The target was the bacterial outer-membrane lipoprotein LolB.

Target sequence: MMTRKILPFAAAVLLAACAQNNYTEQSEWPQAQEIDDFAADGRLAVKIKEKGSYANFDWRYQGQMQTVDVNTPLGNTVGKLCQDSLGVLAVDAKGRVYQAQNAAELSSSLLGFELPLQYLHLWASGKRAAGEPYQILADGRLQQSGWNIRRSVGEQNEAKILFLENSKLSIRLVFDDWDKLPKSERKMQCAERSGAEQP

Starting minibinder sequence: NPLLSSLPFFFRLIYGYAYPLINDDDDDDEDEIELGLKEFMALETKFANKFMNGEDDDEVAKEYLKEHKELLKKIKERKKQ

Predicted complex (target, then binder):
Amino acid sequence: MMTRKILPFAAAVLLAACAQNNYTEQSEWPQAQEIDDFAADGRLAVKIKEKGSYANFDWRYQGQMQTVDVNTPLGNTVGKLCQDSLGVLAVDAKGRVYQAQNAAELSSSLLGFELPLQYLHLWASGKRAAGEPYQILADGRLQQSGWNIRRSVGEQNEAKILFLENSKLSIRLVFDDWDKLPKSERKMQCAERSGAEQP
Amino acid sequence: NPLLSSLPFFFRLIYGYAYPLINDDDDDDEDEIELGLKEFMALETKFANKFMNGEDDDEVAKEYLKEHKELLKKIKERKKQ
């Protein structure tokens, strides 16, 4: 006599797997301080209260420097965000450069910068930042540095969706491509960083 | 650019891109510029919401491109009146 009544769990699993996009939500977050160099591109939205914006991104992390180029879906450059060992800078569509000098300015939103560049590359790679307090929520999200982070992956554990939210804003990235880059042995600096900022 | 200085920085980047498209003539009326910026912000918010809600990402992108073009055309046509 087959007692398959205990398998209502299997029916629920089938519904979740078949109805969606074959993505799996990550539930375990190993720590890292460093990750492999990468390039990625895709689409993003940012929402703050009743306002939002929709854009394309090109992201490169190499030589302990990361850049996020923000473009319209038409391909026009809106701006660039760059982080290196000296800090964070942003470049607007007219080429004007805005800088933060240290980690405290990065975390304070003094520039009004809403993308959490300090750890974003780790979270997108499926890692939590080593040495920072964290929680894993019941639904598998990472809670770290004031953010709730959901990562959805494809069948080979590649990043597909990164969803970040805090009390003030939400960010959703959809990755169209993710490529491992050759390891850079030298530290890189943001190209727009001026050595002539001195008088 | 006092119209943009009160916005969060990410939006200042996006709207700073849009501002020259909306204010393409030094003779433009400030009320017309403000209206165009509000229309652009509404467009951006509409598509951010669609994208956040998990609507088909490729269809959202196609729809955005169409409505973005139509908005800029609408703004240009209005200035000729």
């Amino acid at each position: 006599m087959m007692t398959r009544k205990i398998l209502p769990f299997a029916a629920a699993v089938l519904l979740a797997a078949c109805a969606q996009n074959n993505y799996t939500e990550q539930s375990e977050w190993p720590q890292a301080q460093e990750i492999d160099d990468f390039a990625a591109d895709g689409r993003l939205a940012v929402k703050i209260k009743e306002k939002g914006s929709y854009a394309n991104f090109d992201w490169r992390y190499q030589g302990q420097m990361q850049t996020v180029d923000v473009n319209t879906p038409l391909g026009n450059t809106v701006g660039k965000l760059c982080q290196d060992s000296l800090g964070v800078l942003a470049v607007d569509a007219k080429g004007r450069v805005y800088q933060a000098q240290n980690a405290a300015e990065l975390s304070s939103s003094l520039l009004g910068f809403e993308l959490p560049l300090q750890y974003l590359h780790l979270w997108a790679s499926g890692k939590r930042a080593a040495g920072e307090p964290y929680q894993i929520l019941a639904d598998g999200r990472l809670q770290q540095s004031g953010w709730n982070i959901r990562r959805s992956v494809g069948e080979q554990n590649e990043a597909k969706i990164l969803f970040l939210e805090n009390s003030k804003l939400s960010i959703r990235l959809v990755f169209d491509d993710w490529d491992k880059l050759p390891k850079s042995e030298r530290k890189m600096q943001c190209a727009e960083r001026s050595g002539a900022e001195q008088p | 650019n006092p119209l943009l200085s009160s916005l969060p920085f990410f939006f200042r980047l996006i709207y700073g891109y849009a501002y020259p498209l909306i204010n393409d003539d030094d003779d433009d009326d400030e009320d017309e510029i403000e209206l165009g910026l509000k229309e652009f912000m509404a467009l951006e918010t509409k598509f951010a919401n669609k994208f956040m809600n998990g609507e088909d990402d490729d269809e959202v992108a196609k729809e955005y491109l169409k409505e973005h073009k139509e908005l800029l055309k609408k703004i240009k046509e209005r200035k000729k009146q």

All structures and binding outcomes described here were computed rather than measured.

The first step, L65K, left predicted affinity about the same. In helix 4 of the binder, Leu65 had rested against Pro73 and Leu74 in a target loop, and lysine reached the same residues, presumably through the hydrocarbon stem of its side chain. Elsewhere, binder Tyr17 lost a hydrogen bond to target Asn76 without evident cost. The starting design remained the parent sequence.

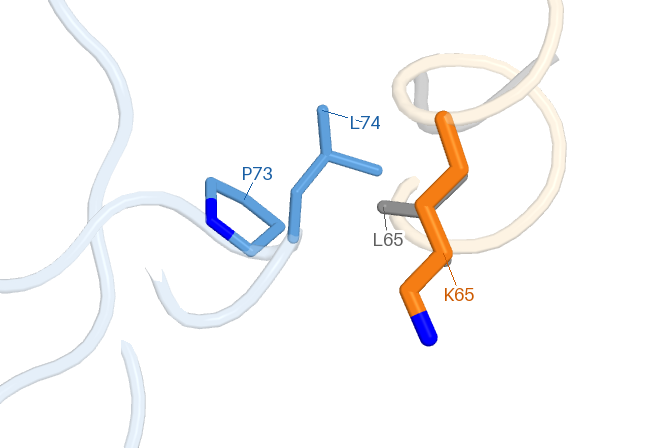
L65K beside target Pro73 and Leu74, with the old side chain in gray, the new one in orange and target residues in blue. Only one of the repeated predictions is pictured each time, with dashes for its possible hydrogen bonds; some don't hold up in repeat predictions, and the text doesn't count them.

With A48H, predicted affinity fell sharply. Binder Ala48, in helix 3, had lain against Gly52 and Ser53 of a target strand, whereas the histidine variant could not be placed reliably on LolB. An alanine methyl group lets a helix approach a strand closely, and there was probably too little room for an imidazole ring. The change was discarded.

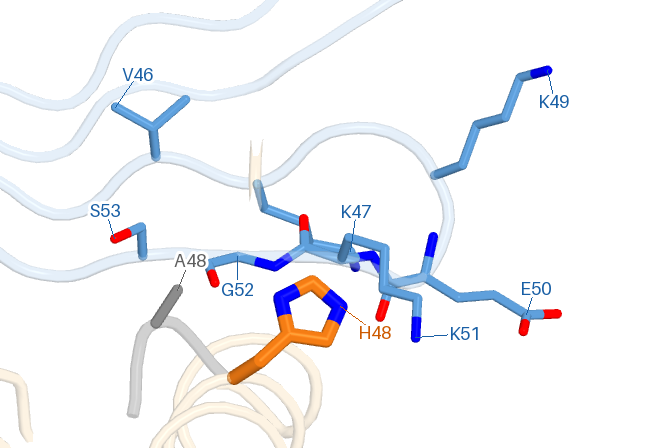
A48H with the surrounding target residues, including Lys47, Lys51, Gly52 and Ser53.

The next step, F11Q+A48L, brought a large fall in predicted affinity. Binder Phe11, in helix 2, had covered target Ile48, Lys51, Gly52 and Ser53, but glutamine only grazed Gly52 and Ser53. Leucine at binder position 48 met target Lys47, Lys51 and Gly52 and no longer reached Ser53. The result was consistent with a need for a small residue at position 48, although the loss of aromatic packing at position 11 could also have been responsible. Neither change was kept.

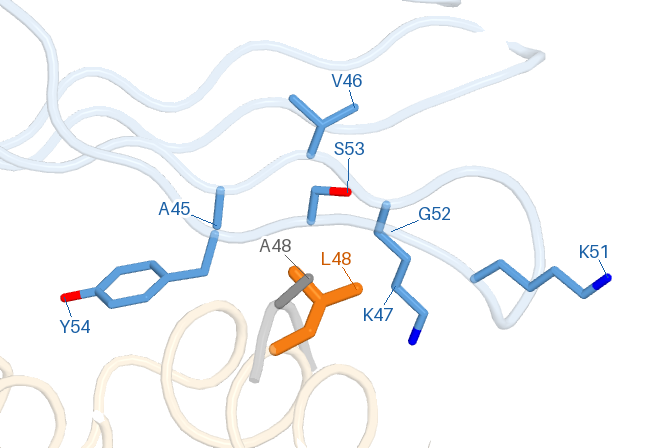
A48L near target Lys47, Lys51, Gly52 and Ser53.

P8F+T45N lowered predicted affinity. Pro8, in a binder loop, had touched target Ile48, while phenylalanine found no lasting partner. In binder helix 3, Asn45 preserved the threonine's contact with target Lys51 and its hydrogen bond to the Gly52 backbone, but the additional bond between the two main chains disappeared. Asparagine may have held the helix differently against the strand, though its effect could not be separated from that of losing the rigid proline. The parent sequence stood.

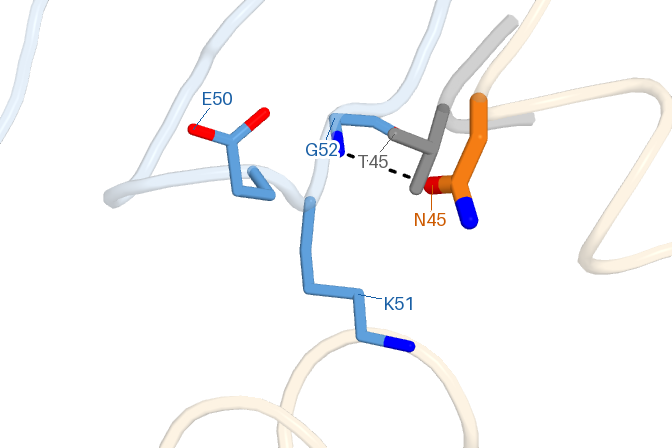
T45N alongside target Glu50, Lys51 and Gly52.

With L65I, predicted affinity rose. Isoleucine lay against target Pro73 and Leu74 just as leucine had, but binder Tyr64 and Lys69 now also reached Leu74, and binder Phe11 gained contact with target Val46. Isoleucine is the same size as leucine but branches closer to the backbone, and that shape may have seated helix 4 more snugly against the nonpolar loop. This variant became the parent sequence.

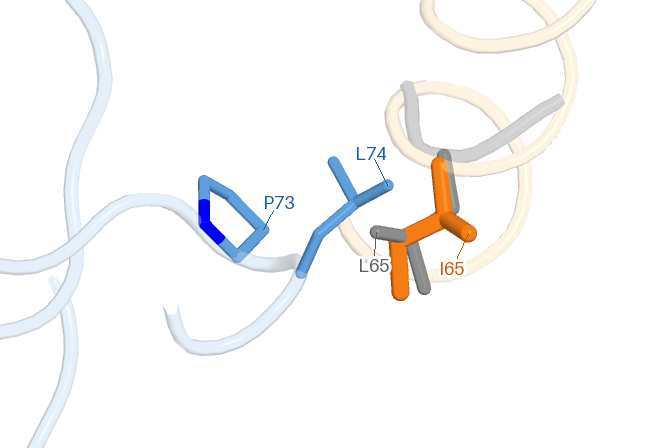
L65I next to target Pro73 and Leu74.

The following step, F9W+F11H, raised predicted affinity. In binder helix 2, Phe9 had contacted target Ala90, Tyr98 and Leu111, and the larger tryptophan kept these partners while extending to Leu110. Binder His11 retained target Ile48 and Lys51 but gave up Val46, Gly52 and Ser53. Nearby, binder Tyr15 gained packing against target Gly52, and binder Phe10 exchanged target Leu44 and Val70 for Ile48 and Leu111. Fuller coverage of a hydrophobic patch by the indole ring was a plausible explanation, but neither change was tested alone. Both joined L65I in the parent sequence.

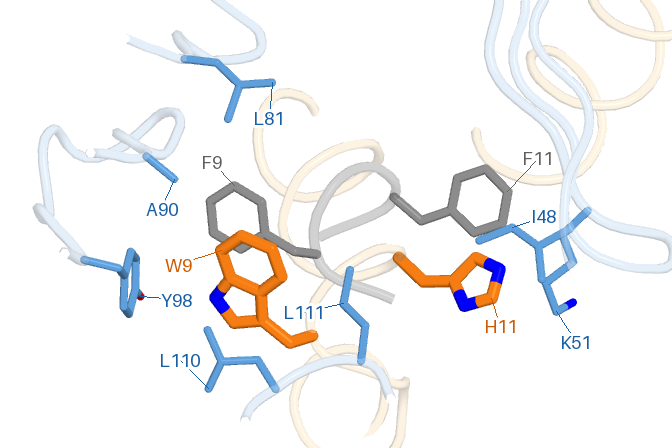
F9W+F11H among target Ile48, Lys51, Ala90, Tyr98, Leu110 and Leu111.

After M52I+I65V, predicted affinity fell. Binder Met52, in helix 3, had stretched across target Ala45, Val46, Lys47, Phe163, Ser170, Ile171 and Arg172, whereas isoleucine reached only Ala45. Binder Val65 still touched target Pro73 and Leu74. The contacts suggested that a shorter, branched residue could not span neighbouring strands as flexible methionine did, although the smaller valine may have contributed too. The pair was dropped.

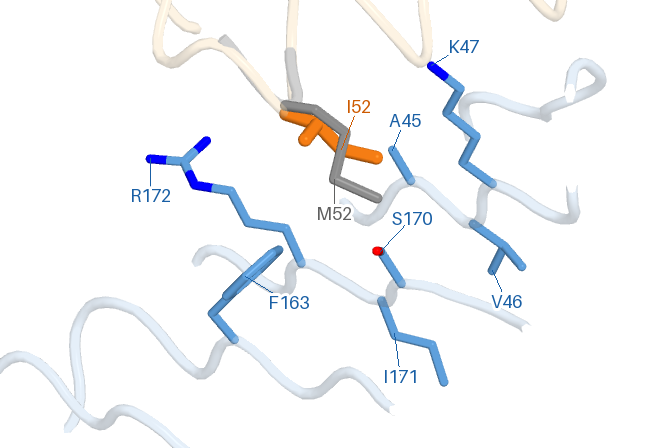
M52I with target Ala45 to Lys47, Phe163 and Ser170 to Arg172.

D57P sent predicted affinity steeply down. In binder helix 4, Asp57 had formed a salt bridge with target Arg172, leaned on Val174 and made a backbone hydrogen bond to Arg43. Proline preserved only the backbone bond. Farther away, binder Trp9 lost target Ala90, Tyr98 and Leu110. Removal of the negative charge and the backbone constraint of proline were both possible causes, and the parent sequence kept its aspartate.

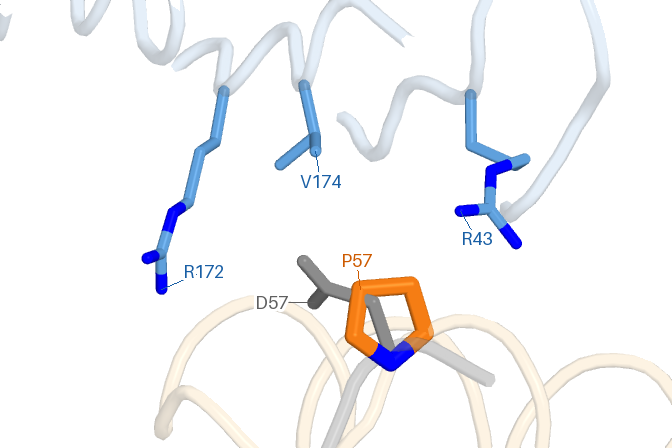
D57P near target Arg43, Arg172 and Val174.

For D58E+I65D, the outcome was a large fall in predicted affinity. Binder Asp58 had been paired with target Arg43 in a salt bridge, but glutamate, with the same charge on a longer arm, made no stable contact. Binder Asp65 kept target Leu74 and lost Pro73. Lysine had been tolerated at position 65, so any penalty there probably reflected aspartate's short, negatively charged side chain, which offers little hydrocarbon to a nonpolar loop. The share due to each change was unresolved, and neither was retained.

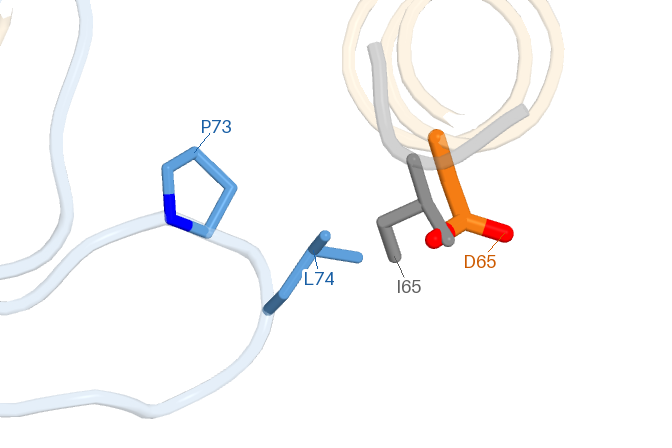
I65D beside target Pro73 and Leu74.

When F51K was introduced, predicted affinity dropped far below that of the parent sequence. Binder Phe51, in helix 3, had nestled among target Arg43, Leu44, Ala45, Tyr54, Arg172 and Val174, with its backbone hydrogen-bonded to Arg172. No dependable binding arrangement emerged for the variant, which was set aside. Lysine removed a broad nonpolar ring and would have put a positive charge near the target's arginines, both likely disadvantages.

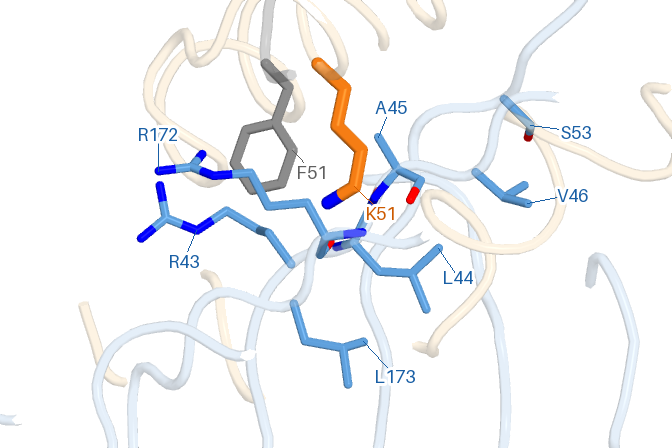
The F51K variant laid onto the parent's pose, with target residues including Arg43, Leu44, Ala45 and Arg172.

Y15Q+K69Y reduced predicted affinity. Binder Tyr15, in helix 2, had lain along target Lys51 and Gly52 and hydrogen-bonded to the Gly52 backbone, but glutamine maintained none of this. In helix 4, tyrosine at position 69 touched target Leu74 as lysine had. Loss of the Tyr15 interactions was the more visible explanation, though the paired changes left it unproven. The parent sequence was unchanged.

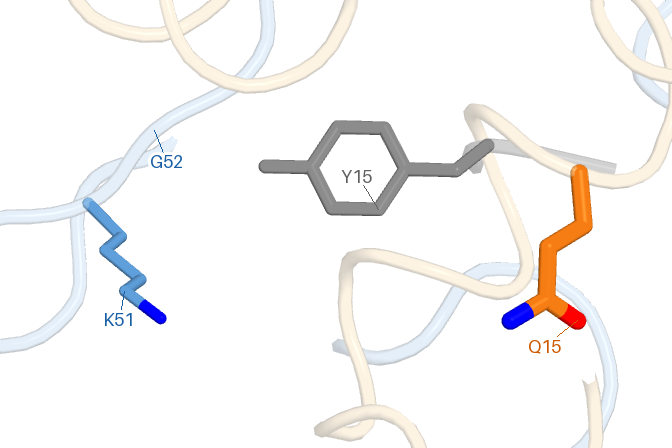
Y15Q with target Lys51 and Gly52.

At the step that made H68Y, predicted affinity fell heavily. Both histidine and tyrosine at this helix 4 position contacted target Leu74, so the local contacts did not explain the result. In helix 2, binder Trp9 lost target Tyr98, and binder Phe10 traded target Ile48 and Leu111 for Val70, but the bearing of these distant differences was unclear. Histidine was kept.

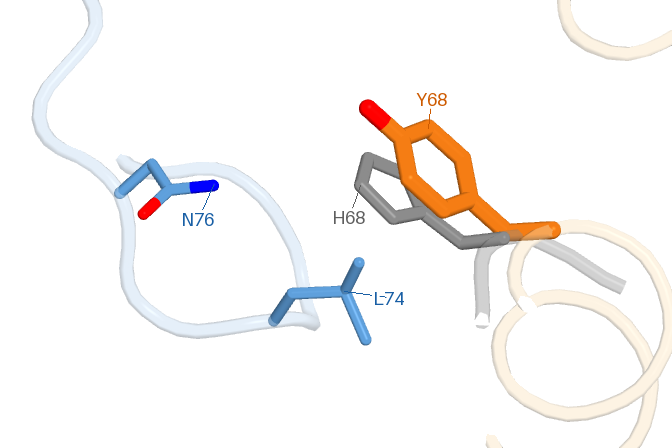
H68Y near target Leu74 and Asn76.

T45S+F51V produced a steep decline in predicted affinity. Binder Ser45 reproduced the threonine's packing against target Lys51 and its hydrogen bonds with Gly52. Binder Val51, however, reached only target Ala45 and Tyr54 and lacked the backbone bond to Arg172, and the binder shifted on the target. Valine was probably too small to fill the space occupied by the phenyl ring, although a contribution from serine could not be excluded. Both changes were discarded.

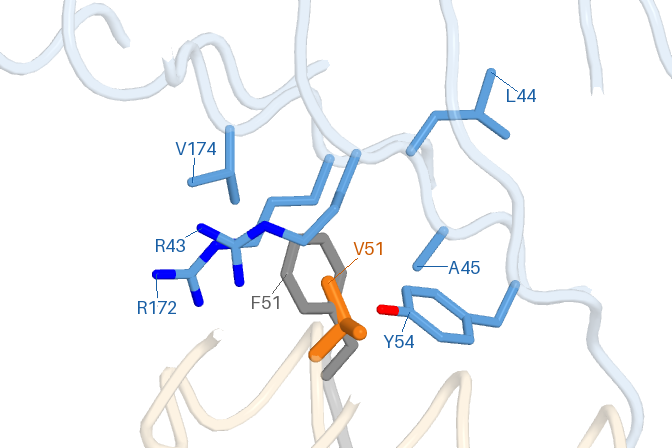
F51V among target Arg43, Leu44, Ala45, Tyr54, Arg172 and Val174.

With E44Q, predicted affinity held roughly steady. In binder helix 3, Glu44 had touched target Ser53 and formed hydrogen bonds to it and to the backbone of Tyr54. Glutamine, which has nearly the same shape, kept the packing and the Tyr54 bond. Neither the charge nor the Ser53 hydrogen bond therefore seemed essential, but without a gain the parent sequence stayed as it was.

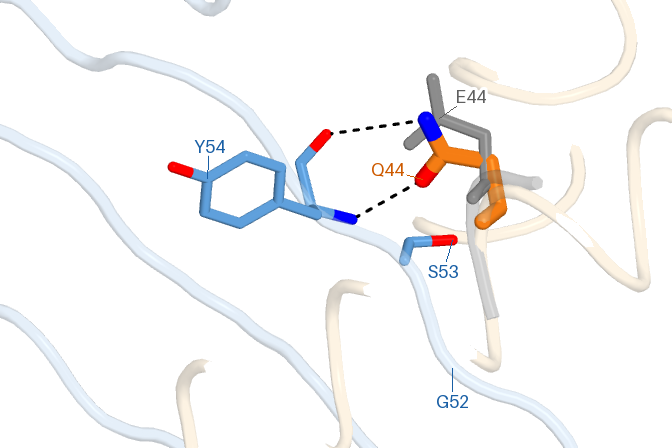
E44Q alongside target Gly52, Ser53 and Tyr54.

N49L led to a fall in predicted affinity. Binder Asn49, in helix 3, had both touched target Lys47 and hydrogen-bonded to it, and leucine could supply only the packing. In addition, binder Asp56 took over from Asp57 the backbone bond to target Arg43 and the salt bridge with Arg172. A polar amide appeared to suit the target lysine better than a purely nonpolar side chain, and asparagine stayed.

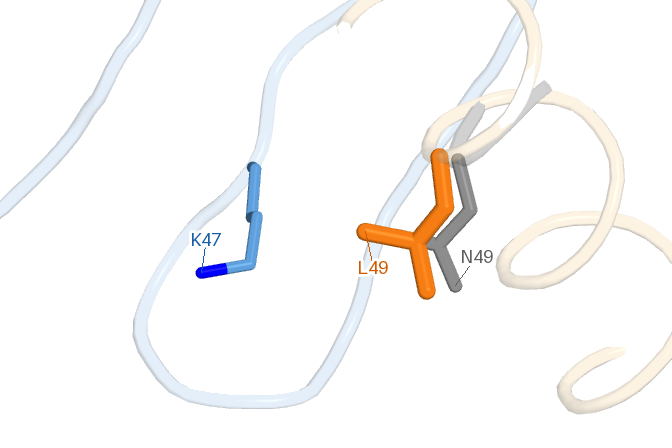
N49L next to target Lys47.

The combination F51Y+D57G cut predicted affinity severely. The variant had no trustworthy modelled position on LolB, so its contacts could not be read. Tyrosine added a hydroxyl to the binder ring that had sat among target Ala45, Tyr54, Val174 and their neighbours, while glycine removed the carboxylate that had paired with target Arg172 and may have loosened helix 4. Either could have caused the loss, and neither was carried forward.

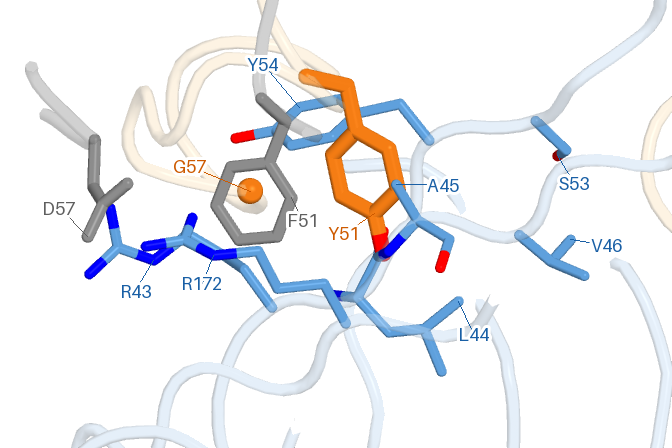
The F51Y+D57G variant laid onto the parent's pose, with target residues including Arg43, Ala45, Tyr54 and Arg172.

Under W9Y+M52Y, predicted affinity fell a long way. Binder Tyr9 left the patch that tryptophan had occupied and touched target Ile48 and Gly112 instead. Binder Tyr52 gained a hydrogen bond to target Ser170 and a backbone bond to Arg172, but lost Ala45, Val46 and Ile171. The new polar interactions apparently did not make up for the hydrophobic packing lost across the two sites. The pair was not adopted.

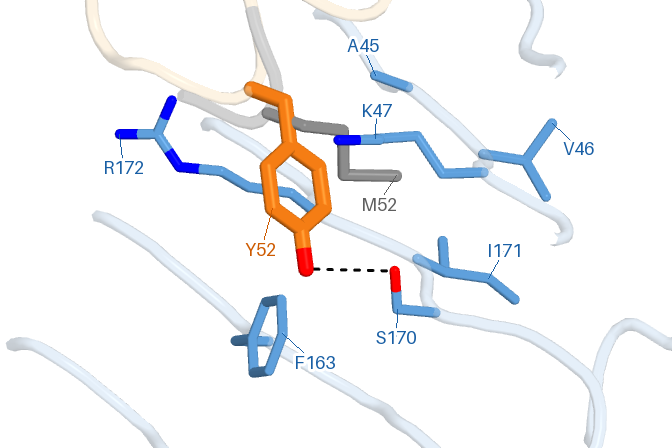
M52Y with target Ala45 to Lys47, Phe163 and Ser170 to Arg172.

Y15R lowered predicted affinity. Arginine found no consistent partner, giving up the tyrosine's packing against target Lys51 and Gly52 and its bond to the Gly52 backbone. The binder also moved, and its Trp9 exchanged target Ala90, Tyr98 and Leu110 for Ile48, Lys51 and Gly112. Together with the earlier glutamine variant, this suggested that a flexible polar side chain could not stand in for the phenolic ring. Tyrosine was retained.

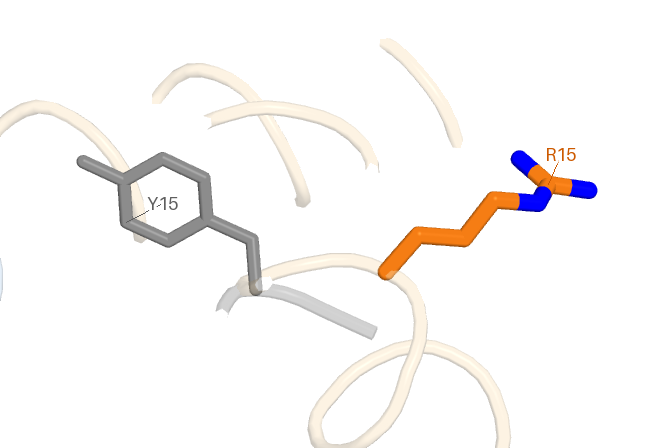
Y15R, with the parent binder laid onto the variant's pose.

The best design overall carried F9W+F11H+L65I. Its predicted affinity was higher than that of the starting design, and its interface was modelled with confidence.

Final sequence: NPLLSSLPWFHRLIYGYAYPLINDDDDDDEDEIELGLKEFMALETKFANKFMNGEDDDEVAKEYIKEHKELLKKIKERKKQ

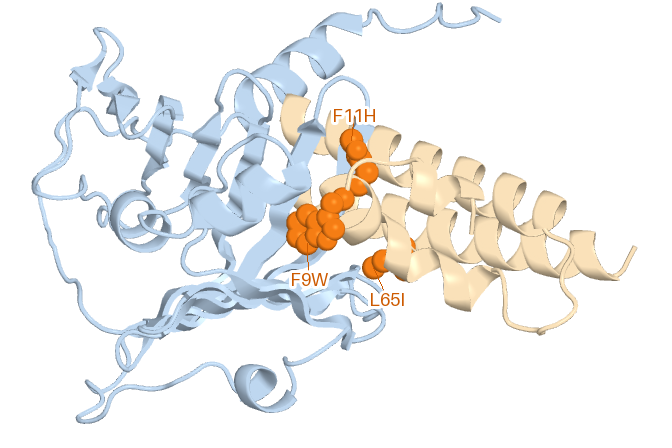
The whole final complex, with LolB in pale blue, the binder in pale orange and the side chains changed by F9W+F11H+L65I as orange spheres.

Taken together, the predictions favored a binder whose helix 3 lay close against the LolB strands. That meant a small Ala48 opposite target Gly52 and Ser53, the aromatic Phe51 among target Ala45, Tyr54 and Val174, and a long, flexible Met52 reaching from target Ala45 to Ile171. Polar interactions surrounded this core: binder Thr45 with the target Gly52 backbone, binder Asn49 with target Lys47, and binder Asp57 and Asp58 with target Arg172 and Arg43, respectively. Binder position 44 accepted either glutamate or glutamine.

On helix 2, the predictions favored Trp9 against the target patch of Ala90, Tyr98, Leu110 and Leu111, a gain seen only in combination with His11, and they favored Tyr15 beside target Gly52. On helix 4, they preferred Ile65 against target Pro73 and Leu74, and histidine over tyrosine at position 68. Single changes also argued against histidine at binder position 48, leucine at 49, lysine at 51, proline at 57 and arginine at 15. Paired changes gave less certain grounds for avoiding leucine at 48, valine or tyrosine at 51, isoleucine or tyrosine at 52, a longer acid at 58 and aspartate at 65.